# Redesigning a minibinder for elongation factor Ts

The target is elongation factor Ts from Chloroflexota.

Target sequence: MAVDVKLVRDLRDQTGAGIMDCKEALEKSDGDMEKAIQALREKGVASATKRVGKDTNEGVIETYLHTGGRVGAMVELGCETDFVARTEEFRKLAHDICMQVAAMGPVYVEADEIEEGDDRPPAQIVLMLQPYIKNNSSSVGEMVRELAGKVGENIKVVRFTRLAVGE

Starting binder: MDFEKLEKLMKEALKESDEPVRKFLTKAFKNFYELYQATEDGDEEKTEEDEEFLEDMMEFLENLLKKLLEEAKQ

Predicted starting complex, target first:
């Protein structure tokens, strides 16, 4: 099936997926934009899900301390190999998540960690569900899964801590 | 947008929001205010990273608040 180049461009602009993935999704969906968007979401989720059980024994510990020294955060971002851990893109993500933690004050990494009786909105208290400050059309979890798909390794926020003077 | 204009927009959005959204906005703005005040009150020079991050946070909050207010008009 020949796929309209405009539709491929529109799908990429809407989803941020790679151009080849957008073309494939539109071909399988016979140009149906809604079906193609859903296929890309399922492909990204399925790819990241298949790797979720992979051990993340490599990674970095990254930090952020805001000017004045009154608010800071530390994050362990895990991956499968030292090669990925050394990349600038991986380390930038770890640093950006530190900044996210400092600014948004999450309590849990994942939704399944929420303690019984905690009735605060998950999008507020779960890091992976928080809107990402640097791209507020995406969650932190979506940005982590996007990088994992790009590099072909599981990436996991293992843990974080936030400190603020007087809290 | 400067801090005073953002604060006014925040107050408008809080009046138009239900309780879960109000709690989220209040916490986000409180955290932003703390970072903003630490940067403005110190004798230390602002880093480019902190300035960029504060700009990102302001843009994030502005976009969120404008979207909520636009939805409230419907």
């Amino acid at each position: 099936m020949a796929v309209d180049v405009k539709l491929v461009r529109d799908l990429r602009d809407q989803t941020g997926a790679g151009i080849m993935d957008c073309k494939e999704a539109l071909e399988k969906s016979d140009g149906d934009m809604e079906k193609a968007i859903q296929a890309l979401r399922e492909k990204g989720v399925a790819s990241a899900t298949k790797r979720v059980g992979k051990d993340t024994n490599e990674g970095v510990i990254e930090t952020y301390l805001h000017t004045g020294g009154r608010v800071g955060a530390m994050v362990e971002l895990g991956c499968e190999t030292d090669f990925v851990a050394r990349t600038e893109e991986f380390r930038k993500l770890a640093h950006d998540i530190c900044m996210q933690v400092a600014a948004m004050g999450p309590v849990y990494v994942e939704a399944d960690e929420i303690e019984e009786g905690d009735d605060r909105p998950p999008a507020q208290i779960v890091l992976m569900l928080q809107p990402y400050i640097k791209n507020n059309s995406s969650s932190v979890g979506e940005m982590v899964r996007e990088l994992a798909g790009k590099v072909g390794e599981n990436i996991k926020v293992v843990r974080f801590t936030r400190l603020a003077v007087g809290e | 947008m400067d801090f005073e204009k953002l604060e006014k927009l925040m107050k408008e959005a809080l009046k138009e929001s239900d309780e879960p959204v109000r709690k989220f906005l209040t916490k986000a703005f409180k955290n932003f205010y703390e970072l903003y005040q630490a940067t403005e009150d110190g004798d230390e020079e602002k880093t480019e990273e902190d300035e960029e991050f504060l700009e990102d946070m302001m843009e994030f909050l502005e976009n969120l608040l404008k979207k909520l207010l636009e939805e409230a008009k419907q």

All structures here are modeled, so every effect on binding is a prediction rather than a measurement.

## Round 1: Glu34 to Arg, Ala38 to Asp

In the variant with arginine in place of Glu34 and aspartate in place of Ala38, predicted recognition of the target improves. Binder Glu34 sits near the target's like-charged Glu167, whereas arginine forms a salt bridge there and hydrogen bonds to the target's Val165 backbone. Asp38 adds a salt bridge to target Arg70. Better charge matching probably explains the gain, and both replacements enter the parent sequence, on which the next round builds.

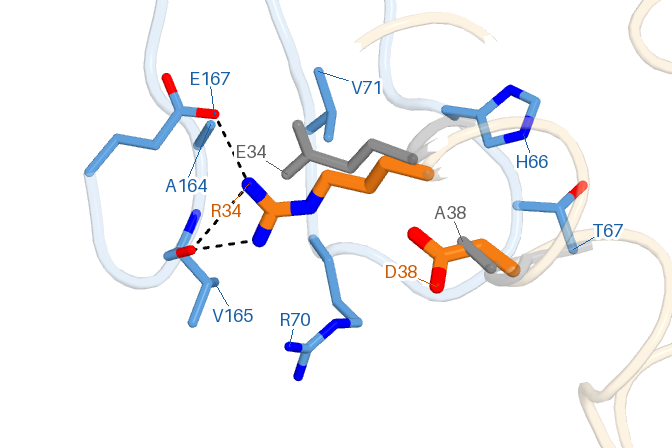
Arg34 and Asp38 near target Arg70, Val165 and Glu167, with old side chains gray, new ones orange and target residues blue. Here and below, any dashes link polar atoms that lie close in one sampled model; the text follows the consensus of the predictions, so the two can differ.

## Round 2: Phe24 to Gln, Arg34 to Ile, Asp38 to Trp, Glu49 to Leu

With glutamine in place of Phe24, isoleucine in place of Arg34, tryptophan in place of Asp38 and leucine in place of Glu49, predicted binding weakens sharply. No reliable bound arrangement emerges. Removing both salt-bridging side chains may contribute, but no single replacement can be blamed.

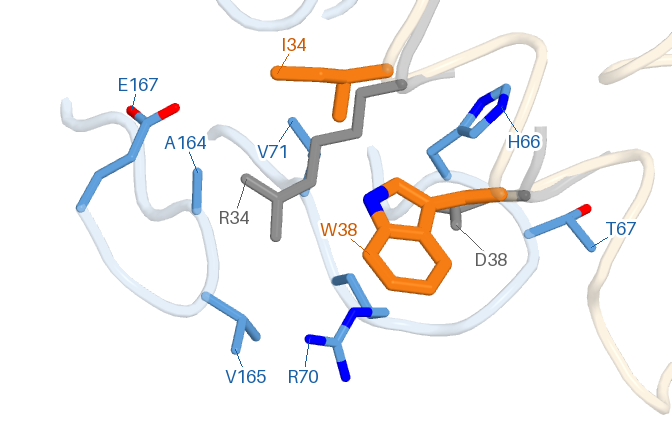
Ile34 and Trp38 with target Arg70, Val71 and Glu167.

## Round 3: Thr26 to Ile, Arg34 to Gln, Asp38 to Asn, Thr39 to Ser

As a result of isoleucine in place of Thr26, glutamine in place of Arg34, asparagine in place of Asp38 and serine in place of Thr39, some predicted affinity is lost. Binder position 26 makes no lasting contact, and Ser39 keeps the hydrogen bond to target His66. The likelier cause is that neutral amides cannot maintain the salt bridges to target Glu167 and Arg70.

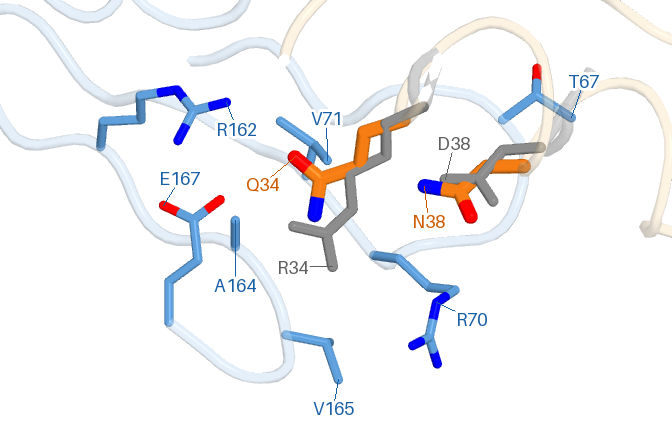
Gln34 and Asn38 with target Arg70, Val71 and Glu167.

## Round 4: Ala28 to Met, Asn31 to Ile, Arg34 to Tyr, Asp38 to Trp

Provided the binder has methionine in place of Ala28, isoleucine in place of Asn31, tyrosine in place of Arg34 and tryptophan in place of Asp38, its hold is expected to loosen greatly. The complex is too uncertain to read contacts from. Chemically, both charges are gone, and isoleucine cannot reproduce Asn31's hydrogen bond to the target's Ala103 backbone.

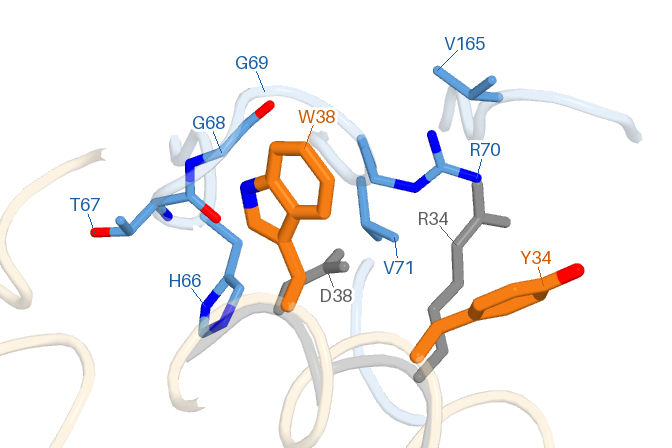
Tyr34 and Trp38 with target His66, Arg70 and Val71.

## Round 5: Thr39 to Ala

The variant with alanine in place of Thr39 is predicted to engage the target far more strongly than the parent sequence. Threonine hydrogen bonds to target His66, which alanine only grazes. Elsewhere, binder Lys23 gains contact with target Pro121, and binder Phe24 with target Ala123 and Pro131. Perhaps shedding the hydroxyl and some bulk lets the helix settle better. Ala39 is kept.

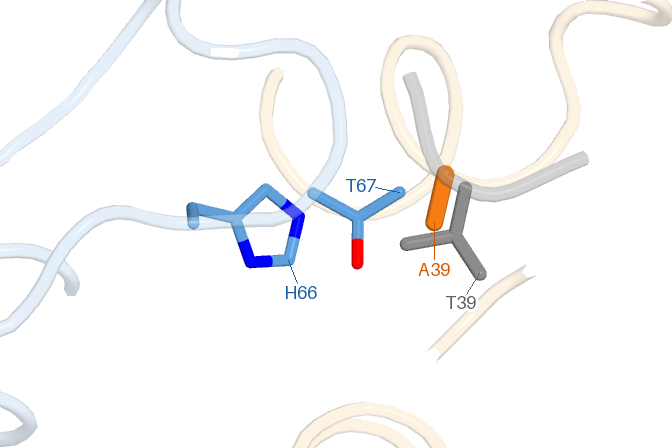
Alanine in place of Thr39, beside target His66 and Thr67.

## Round 6: Phe24 to Ile

The complex bearing isoleucine in place of binder Phe24 is predicted to be looser. The phenyl ring lies against target Met104, Ala123, Gln124 and Pro131, while isoleucine reaches only Pro121 and Gln124. A smaller, branched side chain apparently cannot cover this patch.

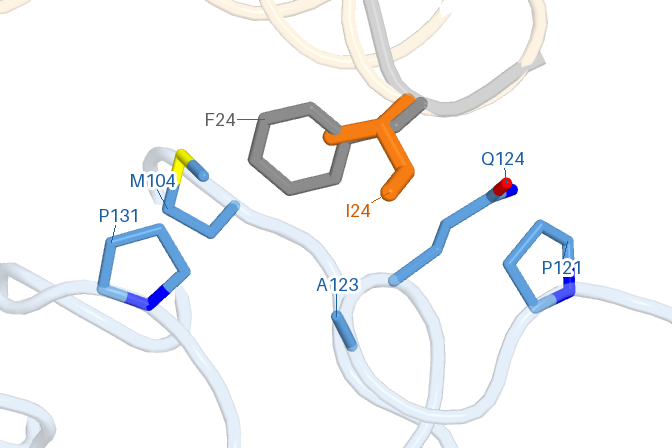
Isoleucine in place of Phe24, with target Met104, Pro121 and Gln124.

## Round 7: Glu49 to Thr, Asp50 to Tyr, Leu54 to Val, Met57 to Leu

In the variant with threonine in place of Glu49, tyrosine in place of Asp50, valine in place of Leu54 and leucine in place of Met57, predicted recognition is far poorer. Thr49 loses touch with target His95 and Met99. Tyr50 rests against target Tyr64 and Thr67 without aspartate's hydrogen bonds. These losses plausibly matter, though the replacements' effects are entangled.

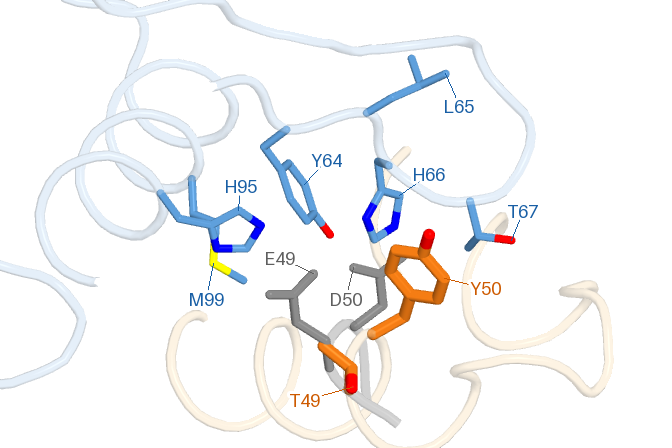
Tyr50 and Thr49 with target Tyr64, Thr67 and His95.

## Round 8: Asp50 to Asn

With asparagine in place of Asp50, modeled binding weakens. The hydrogen bond to target Tyr64 survives, but those to the side chain and backbone of target Thr67 disappear. This site seems to prefer a carboxylate, whose two oxygens both accept hydrogen bonds.

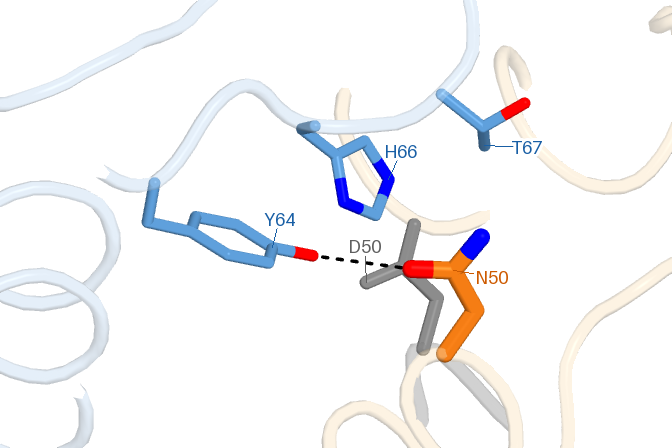
Asparagine in place of Asp50, with target Tyr64, His66 and Thr67.

## Round 9: Met57 to Leu

As a result of leucine in place of Met57, computed affinity drops. Leucine still touches target Ile133 and adds Ala103, so local contacts do not explain the result. Farther away, binder Pro20 and Lys23 lose contact with target Pro121.

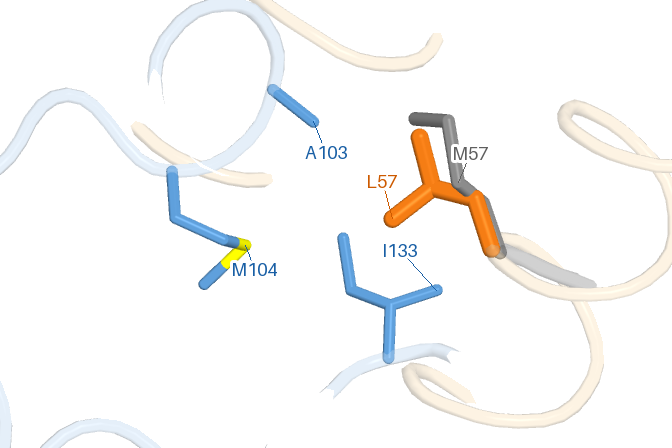
Leucine in place of Met57, with target Ala103 and Ile133.

## Round 10: Phe24 to His, Ala28 to Met

Provided histidine stands in place of Phe24 and methionine in place of Ala28, the binder's hold is expected to loosen. Met28 leans on target Met104, but of phenylalanine's partners, His24 retains only target Gln124. As in round 6, poorer coverage of this patch may be responsible.

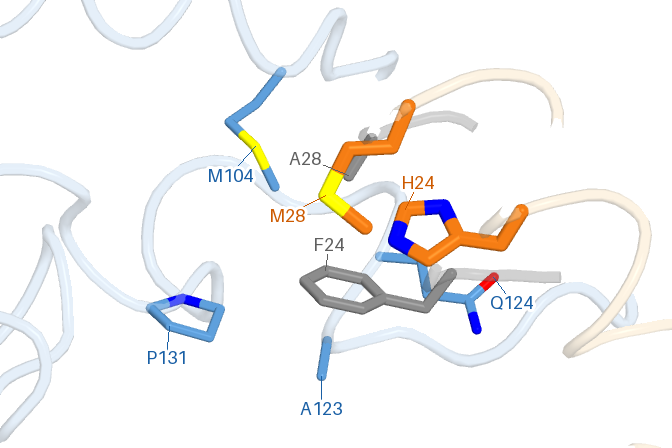
His24 and Met28 with target Met104 and Gln124.

## Round 11: Arg34 to Gln, Asp38 to Ser, Ala39 to Thr, Glu59 to Lys

The variant with glutamine in place of Arg34, serine in place of Asp38, threonine in place of Ala39 and lysine in place of Glu59 is predicted to engage the target far less strongly. Gln34 and Ser38 offer hydrogen bonds where the parent sequence has salt bridges to target Glu167 and Arg70, and Thr39 undoes round 5. Both effects probably contribute.

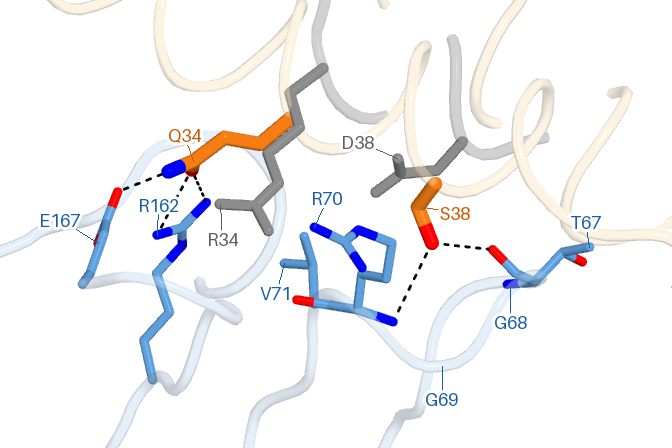
Gln34 and Ser38 with target Arg70, Arg162 and Glu167.

## Round 12: Phe60 to Tyr

The complex bearing tyrosine in place of binder Phe60 is predicted to be looser. Both rings contact target Met104, Pro131, Ile133 and Asn136, leaving no obvious local explanation. The added hydroxyl may suit these largely nonpolar surroundings poorly.

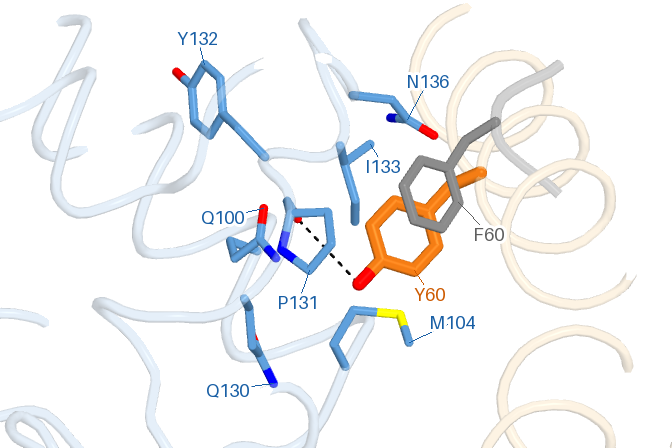
Tyrosine in place of Phe60, with target Met104, Pro131, Ile133 and Asn136.

## Round 13: Pro20 to Met

In the variant with methionine in place of Pro20, predicted recognition improves. Either residue touches target Pro121, though flexible methionine may fit against it better. Binder Phe60 also gains contact with target Tyr132. Met20 joins the parent sequence.

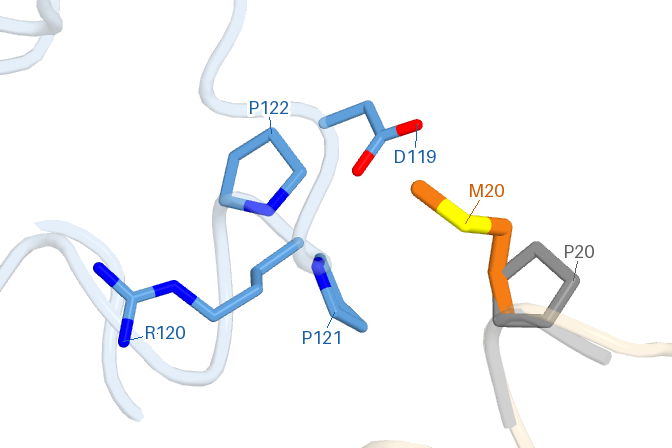
Methionine in place of Pro20, near target Pro121 and Pro122.

## Round 14: Lys23 to Gln, Lys27 to His, Gly42 to Ser, Leu64 to Lys

With glutamine in place of Lys23, histidine in place of Lys27, serine in place of Gly42 and lysine in place of Leu64, modeled binding improves. His27 keeps lysine's contact with target Gln124 and adds hydrogen bonds to it and to the target's Met104 backbone. Gln23 stays against target Pro121, while Ser42 and Lys64 merely brush the target. The new bonds may help, but no replacement is tested alone. All four carry forward.

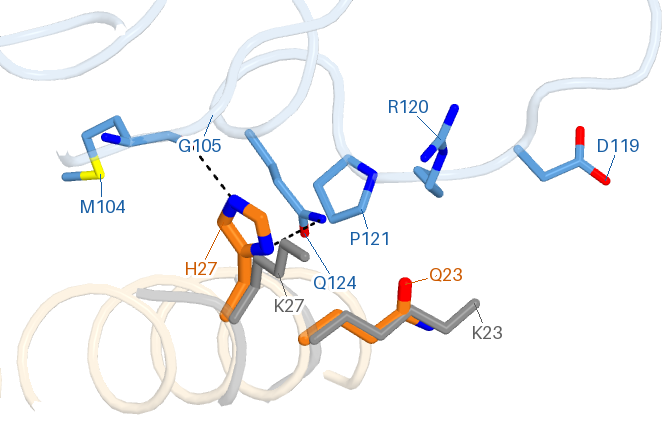
Gln23 and His27 with target Met104, Pro121 and Gln124.

## Round 15: Phe29 to Tyr, Met57 to Ile

As a result of tyrosine in place of Phe29 and isoleucine in place of Met57, predicted affinity is essentially unchanged. Binder position 29 makes no lasting target contact, and position 57 trades target Ala103 for Ile133. Binder Phe32 loses its packing without an evident net cost. The parent sequence stays.

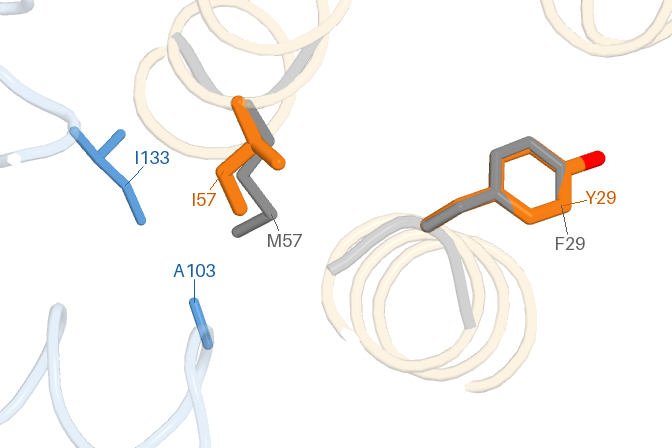
Ile57 and Tyr29 with target Ala103 and Ile133.

## What this target wants from a binder

The best design comes from round 14 and is predicted to bind far better than the starting binder.

Final sequence: MDFEKLEKLMKEALKESDEMVRQFLTHAFKNFYRLYQDAEDSDEEKTEEDEEFLEDMMEFLENKLKKLLEEAKQ

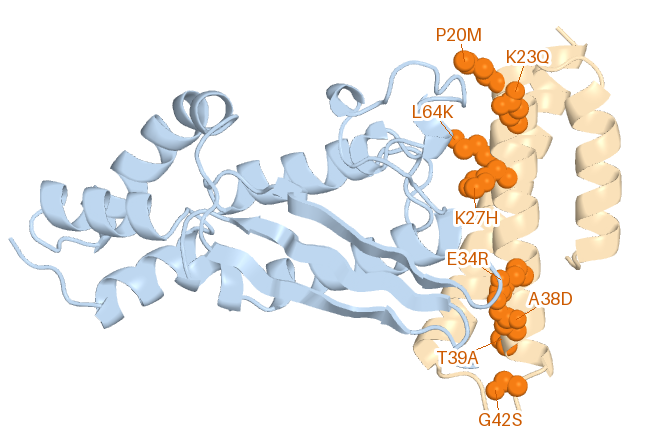
The final complex, with the target pale blue, the binder pale orange and side chains that differ from the start as orange spheres.

The predictions favor matched charges, with binder Arg34 and Asp38 facing target Glu167 and Arg70, and a small alanine next door at position 39. Binder Asp50 supplies hydrogen bonds to target Tyr64 and Thr67. Binder Asn31 and Glu49 bond to the target's Ala103 backbone and His95, respectively, though neither is varied alone.

Around target Met104 and Pro131, the models prefer phenylalanine at binder positions 24 and 60. They also favor methionine at 20 and, as part of a group, histidine at 27. Binder Leu35 and Phe53, never replaced, provide further nonpolar packing, as does Met57.

The predictions argue against stripping the charges at binder positions 34, 38 and 50, shrinking Phe24, restoring Thr39, or placing leucine at 57 or tyrosine at 60.